A phenylalanine on a strand of the target, a DUF2913 family protein from Klebsiella, marks a hydrophobic patch in a site that also includes a helix with adjacent positive and negative charges. The binder is a nanobody.

Target sequence: MLDTFESQTTDQLGYFAWCALVALGLARQEGKATNQVSEHVFISNWLNKAWKDKRFPKSTAPELTGLIKRARAEGIAANLEKVLYALFKKCTRSIIEQSELFRLNFAIDGFKRYGWNTILTTARDWKVLTKCDPSMVEGNALIIDNKSLYSSFNDSGYLLKPLELKVFGDKAFFINLLKRFYLPVVATGDDSVFLLTPERTEYIRNTIIRSKLSDFHSAKIHSNTTLSLSSGIR

Starting nanobody: EVQLLESGGGEVQPGGSLRLSCAASGFTVSDYNMHWYRQAPGKQREWVSTIIGPSFKIYAESVKGRFTISRDNAKNTLYLQMSSLRAEDTAVYYCARSYTDLDDIDVWGQGTLVTVKP

Co-folded model of the target and the binder:
Amino acid sequence: MLDTFESQTTDQLGYFAWCALVALGLARQEGKATNQVSEHVFISNWLNKAWKDKRFPKSTAPELTGLIKRARAEGIAANLEKVLYALFKKCTRSIIEQSELFRLNFAIDGFKRYGWNTILTTARDWKVLTKCDPSMVEGNALIIDNKSLYSSFNDSGYLLKPLELKVFGDKAFFINLLKRFYLPVVATGDDSVFLLTPERTEYIRNTIIRSKLSDFHSAKIHSNTTLSLSSGIR
Amino acid sequence: EVQLLESGGGEVQPGGSLRLSCAASGFTVSDYNMHWYRQAPGKQREWVSTIIGPSFKIYAESVKGRFTISRDNAKNTLYLQMSSLRAEDTAVYYCARSYTDLDDIDVWGQGTLVTVKP
Repeated sequence: MLDTFESQTTDQLGYFAWCALVALGLARQEGKATNQVSEHVFISNWLNKAWKDKRFPKSTAPELTGLIKRARAEGIAANLEKVLYALFKKCTRSIIEQSELFRLNFAIDGFKRYGWNTILTTARDWKVLTKCDPSMVEGNALIIDNKSLYSSFNDSGYLLKPLELKVFGDKAFFINLLKRFYLPVVATGDDSVFLLTPERTEYIRNTIIRSKLSDFHSAKIHSNTTLSLSSGIR
Repeated sequence: EVQLLESGGGEVQPGGSLRLSCAASGFTVSDYNMHWYRQAPGKQREWVSTIIGPSFKIYAESVKGRFTISRDNAKNTLYLQMSSLRAEDTAVYYCARSYTDLDDIDVWGQGTLVTVKP
């Protein structure tokens, strides 16, 4: 018997830890966290702001405040990145039970941590970017059409039809990161476009949907709501 | 209120370099897609380069490898570093802003002239 309370708390802690790791990755990319001391200061400030702003559910409060206390007491010896990564790894043991949209959000945040641009575009921009020669591009990018993203998932966050993902840069890294979140992609005839397919998820979906987790993401799949896909993760 | 102001244009010899600047006011450059366009005499305005998000950059084939787009978020300024300049690069250079659609420019600068003379 699964306790729904424990399952939700684990998911929320995993998301919290992941958001912290993404924020650190972005700070490194921007030159704001270049050594152990500046990384510690950055994570400590991020944790305090997240607490002050009540950014995460109350279920995360014991862990969040505990990390703030450790950061203050131990300084760089706390090794906050390692602690956050361990918390994330512990929580991702249940990741296969999450909806595809939830797992995609985690993967998108992961791409941001590793310096990728994650871009949510219009259909017009999608068409323009599809015509770009690789020689015209600098940088790693994951690009998703906003309308396709909105229409490909149901209210519970499960994938209904293949979703096109446009990729410039390190495609092996792209495939491997998605594989970590159990998000299989297949190549298309276009070298820059991959398909995220629901085939594997149907087996998991049949097992997990009967556990009544269908409402978890219903309010977060709205075209006017900023998903963490294009910006807004802090 | 919302304005883009280009500077740094001038005359250079072929093979020379220039750095164009575009100072933005009334908005934060990191919240928008930022672009450079150019218009040679008697020709239509053509796209040169775009920066999307922190570091994703796209260049017209004619300038790739010679031009570098960048921005300094602390100074709220967009840059175009031009090198290995050629006569065909002679144009008025404009910076531009778009929000979501890359080709839907809602603010243009007034332009700065770059002349490459033999």

That phenylalanine is F168, and the charged pair is R124 and D125. Numbering is sequential along each chain and follows no antibody scheme. Every structure and binding outcome here comes from computation rather than experiment. Each round edits the working design, the best so far.

## Round 1: position 56

Q: Binder F56, in CDR2, nestles among target N117, I119, V137, A141, I143 and F168. What does F to Y at position 56 do?

A: It is predicted to impair binding greatly, so F56 stays. The variant cannot be placed reliably on the target. The added hydroxyl probably suits this largely nonpolar patch poorly.

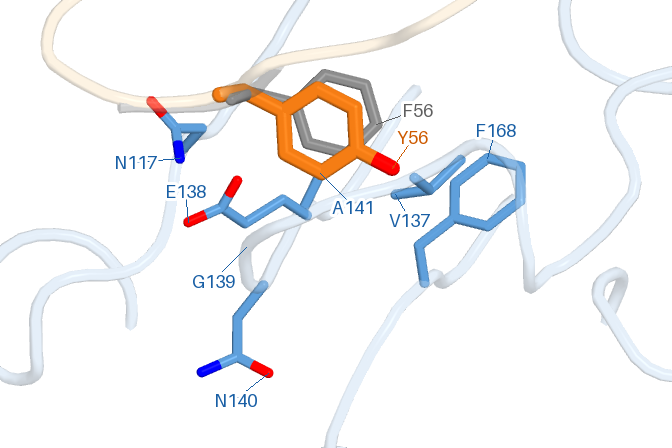
F (gray) to Y (orange) at position 56, overlaid on the earlier pose, with target N117, V137, A141 and F168 in blue. Here and below, any dashes link polar atoms that lie close in one sampled model; the discussion ignores those that don't recur across predictions.

## Round 2: position 55

Q: Binder S55, in CDR2, hydrogen-bonds to target N117 through both backbone and side chain. How does S to Y at position 55 fare?

A: The edit is predicted to impair binding severely and is dropped. No dependable pose emerges, but a bulky ring plausibly cannot fit where serine meets N117.

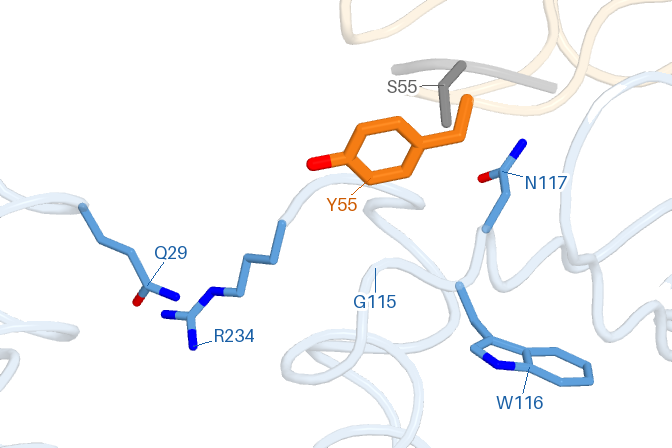
S to Y at position 55, with target G115, W116 and N117.

## Round 3: position 103

Q: Binder D103, in CDR3, rests against target R124 in a salt bridge, close to the negative target D125. What follows from D to Q at position 103?

A: This is predicted to improve binding, and Q103 enters the working design. Glutamine still lies against R124 and hydrogen-bonds to it. Relief from repulsion by D125 likely outweighs the lost salt bridge.

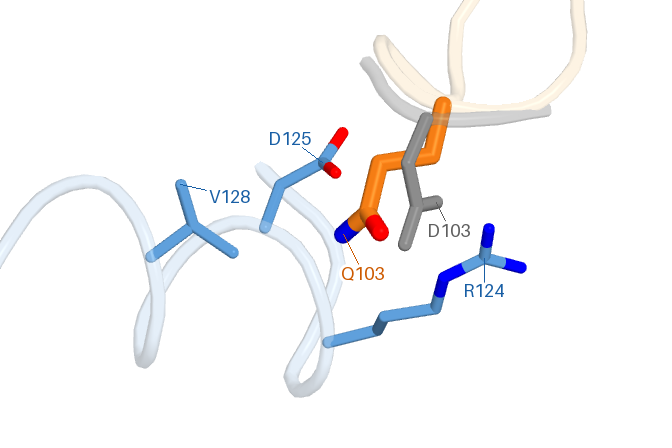
D to Q at position 103, with target R124, D125 and V128.

## Round 4: position 54

Q: Binder P54, in CDR2, only grazes target N117. Does P to R at position 54 matter?

A: Predicted binding is about the same, so P54 remains. Arginine reaches target L26, hydrogen-bonds to Q29 and pairs with E30, while its backbone bonds to N117. Binder Q103 loses its hydrogen bond to R124. That loss and the cost of ordering a long side chain may offset the gains.

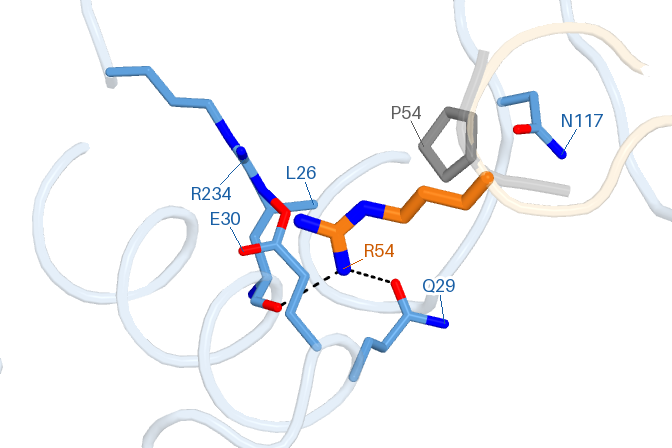
P to R at position 54, with target L26, Q29, E30 and N117.

## Round 5: position 56

Q: With Q103 in place, binder F56 contacts target N117, V137, A141 and F168. What does F to Y at position 56 do in this background?

A: Again it is predicted to impair binding greatly, and F56 is kept. The pose is once more uncertain. The CDR3 edit presumably does nothing to ease burial of a hydroxyl here.

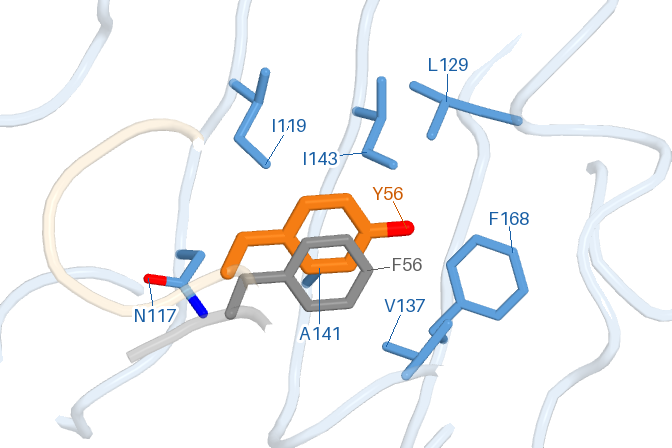
F to Y at position 56, with target I119, V137, I143 and F168.

## Round 6: position 31

Q: Binder D31, in CDR1, brushes target R234. What comes of D to T at position 31?

A: The edit is predicted to leave binding essentially unchanged and is not adopted. Threonine makes no lasting target contact, suggesting a peripheral position.

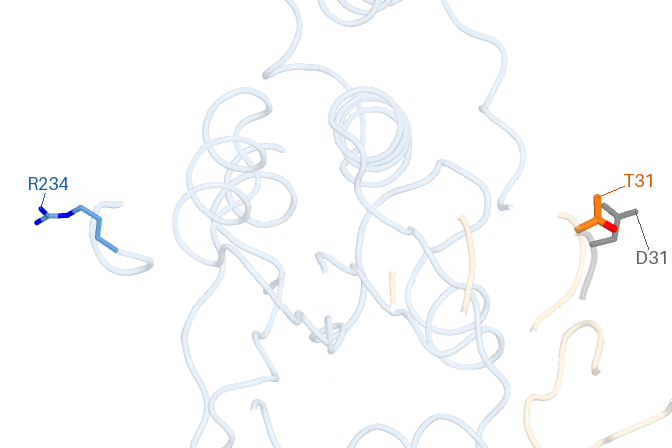
D to T at position 31, with target R234.

## Round 7: position 59

Q: Binder Y59, in CDR2, shares a backbone-to-backbone hydrogen bond with target M136. What about Y to I at position 59?

A: Predicted binding holds level, and Y59 stays. Isoleucine keeps the bond and leans on M136. The main chain probably does the important work, and either residue supplies it.

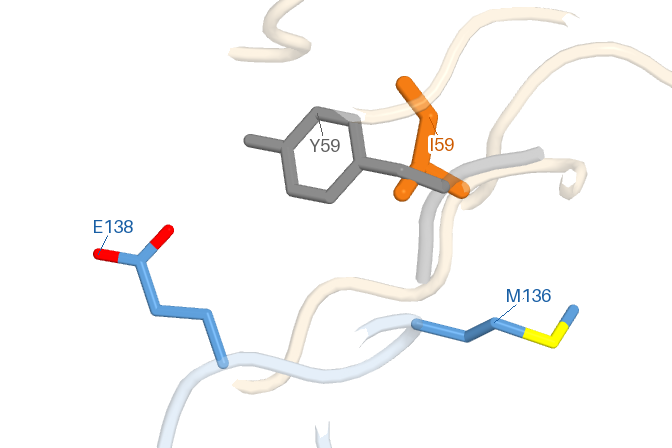
Y to I at position 59, with target M136 and E138.

## Round 8: position 55

Q: Binder S55 retains its hydrogen bonds to target N117. How does S to H at position 55 fare?

A: Histidine is predicted to impair binding sharply, so serine remains. The variant has no trustworthy placement. Histidine and tyrosine can both form hydrogen bonds, which points to size as the likely shared problem.

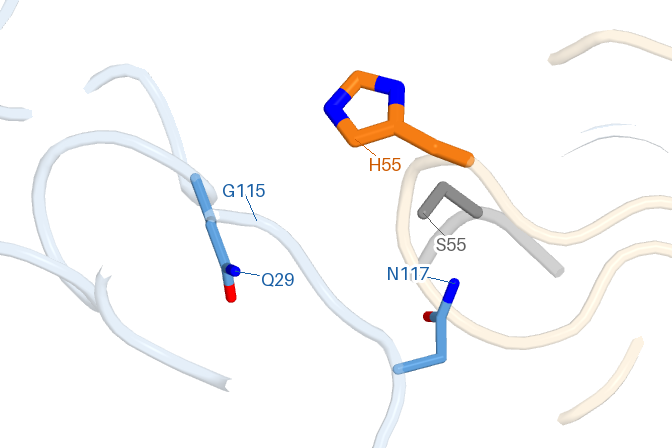
S to H at position 55, with target Q29, G115 and N117.

## Round 9: position 101

Q: Binder D101, in CDR3, now forms a salt bridge with target R124 and sits near D125. What does D to S at position 101 do?

A: It is predicted to improve binding, and S101 is carried forward. Serine only skims R124 and D125, and binder Q103 loses its hydrogen bond to R124. Since contacts diminish, the likely benefit is removing another negative charge near D125.

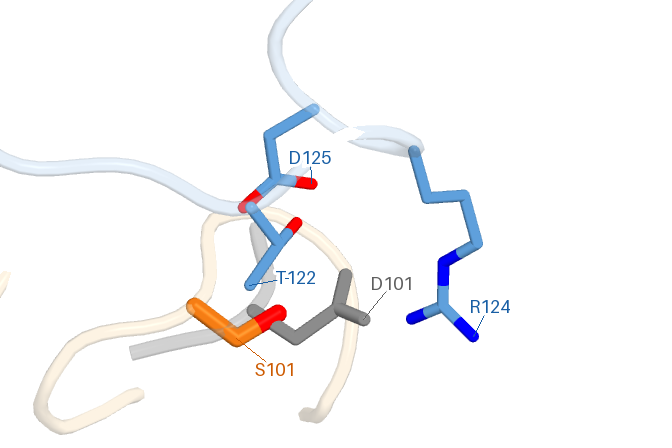
D to S at position 101, with target T122, R124 and D125.

## Round 10: position 33

Q: Binder N33, in CDR1, has no consistent contact with the target. What follows from N to Y at position 33?

A: Tyrosine is predicted to improve binding and joins the working design. It lightly touches target I119 and L120, while binder L102 gains contact with target V128. The ring may help indirectly by settling CDR3 against the helix.

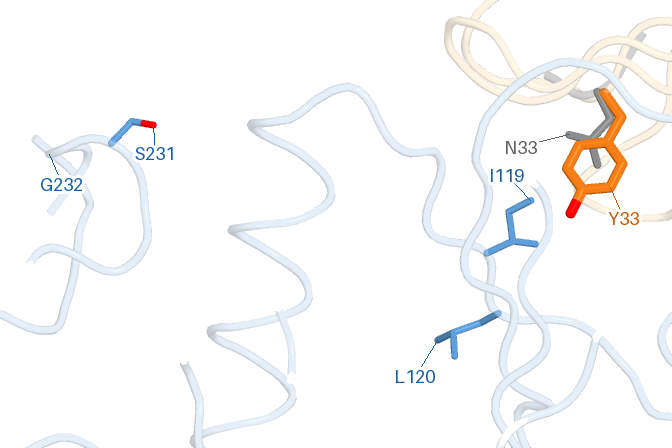
N to Y at position 33, with target I119 and L120.

## Round 11: position 103

Q: Binder Q103 now lies against target R124 and hydrogen-bonds to D125. What happens with Q to D at position 103?

A: The reversal is predicted to impair binding, so Q103 stays. Aspartate restores the R124 salt bridge but trades the D125 hydrogen bond for adjacent like charges, supporting the reading of round 3.

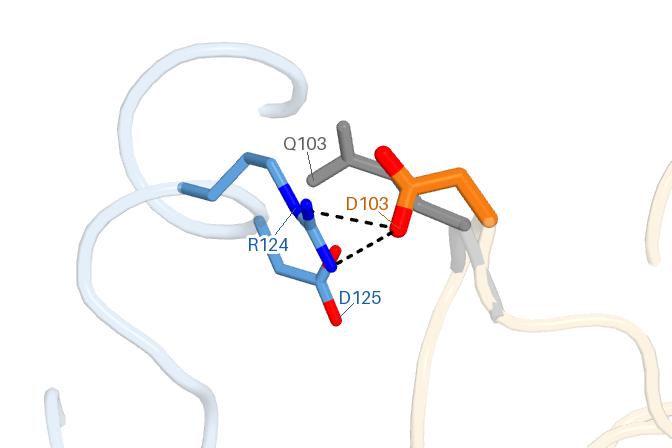
Q to D at position 103, with target R124 and D125 and the old binder overlaid on the new pose.

## Round 12: position 101

Q: Binder S101 makes glancing contact with target R124 and D125. How does S to G at position 101 fare?

A: Glycine is predicted to impair binding greatly and is rejected. It just brushes D125. Binder Q103 regains a hydrogen bond to R124, but L102 loses target V128. These shifts hardly explain so large an effect; added loop flexibility may contribute.

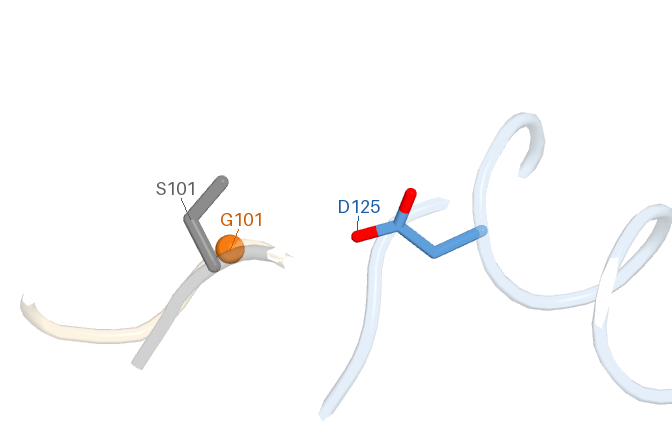
S to G at position 101, with target D125 and the old binder overlaid on the new pose.

## Round 13: position 102

Q: Binder L102, in CDR3, lies across target D125, V128 and L129, with a backbone hydrogen bond to D125. What does L to V at position 102 do?

A: The edit is predicted to impair binding, and L102 is retained. Valine keeps the other contacts but loses L129, while binder S101 gains a hydrogen bond to D125. Leucine's longer hydrophobic reach appears to matter more than that new bond.

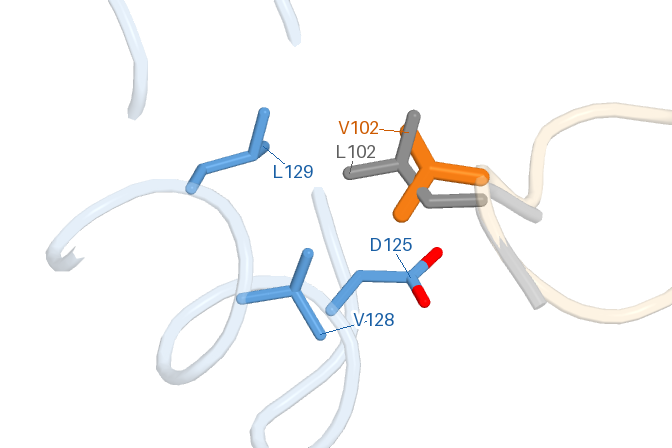
L to V at position 102, with target D125, V128 and L129.

## Round 14: position 58

Q: Binder I58, in CDR2, sits at the fringe of target L129, C132, M136 and V137. What comes of I to L at position 58?

A: Little change in binding is predicted, so I58 remains. Leucine fits more closely against L129 and V137, and binder D31 gains a salt bridge with target R234. The contacts do not explain why no benefit follows.

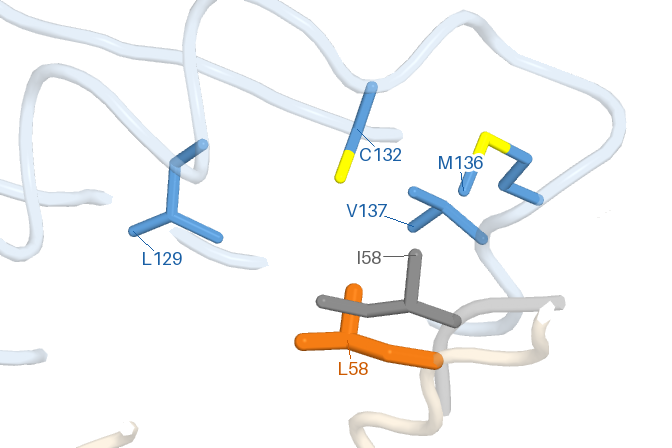
I to L at position 58, with target L129, C132, M136 and V137.

## The final design

The best design is that of round 10, combining N to Y at position 33, D to S at position 101 and D to Q at position 103. Together these are predicted to improve binding greatly over the start, with moderate confidence in the modelled interface.

Final sequence: EVQLLESGGGEVQPGGSLRLSCAASGFTVSDYYMHWYRQAPGKQREWVSTIIGPSFKIYAESVKGRFTISRDNAKNTLYLQMSSLRAEDTAVYYCARSYTSLQDIDVWGQGTLVTVKP

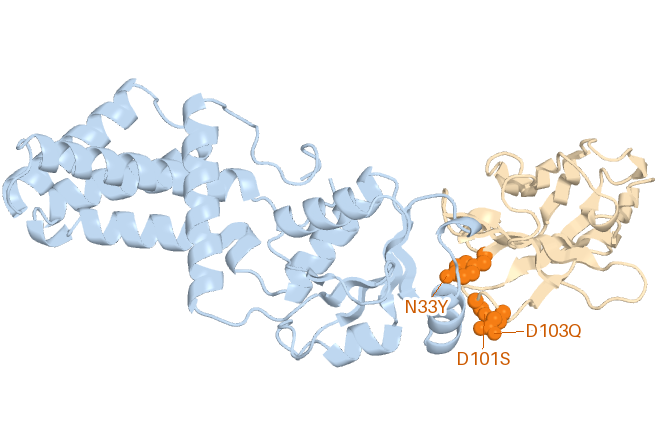
The final complex, with the target pale blue, the binder pale orange and side chains that differ from the start as orange spheres.

## What this target wants

In CDR2, the predictions favor phenylalanine at binder position 56, against the hydrophobic patch around target F168, and a small serine at 55, bonded to target N117. Binder K57 and Y59 add backbone hydrogen bonds to target E138 and M136. In CDR3, they favor a leucine at 102 that reaches target L129, flanked by neutral polar serine at 101 and glutamine at 103, perhaps with support from tyrosine at 33 in CDR1. Binder D104, never edited, supplies a salt bridge to target R124.

The predictions disfavor a ring hydroxyl at 56, bulky rings at 55, glycine at 101 and the shorter valine at 102. They also disfavor aspartate at 101 or 103, where pairing with target R124 brings a negative charge close to D125.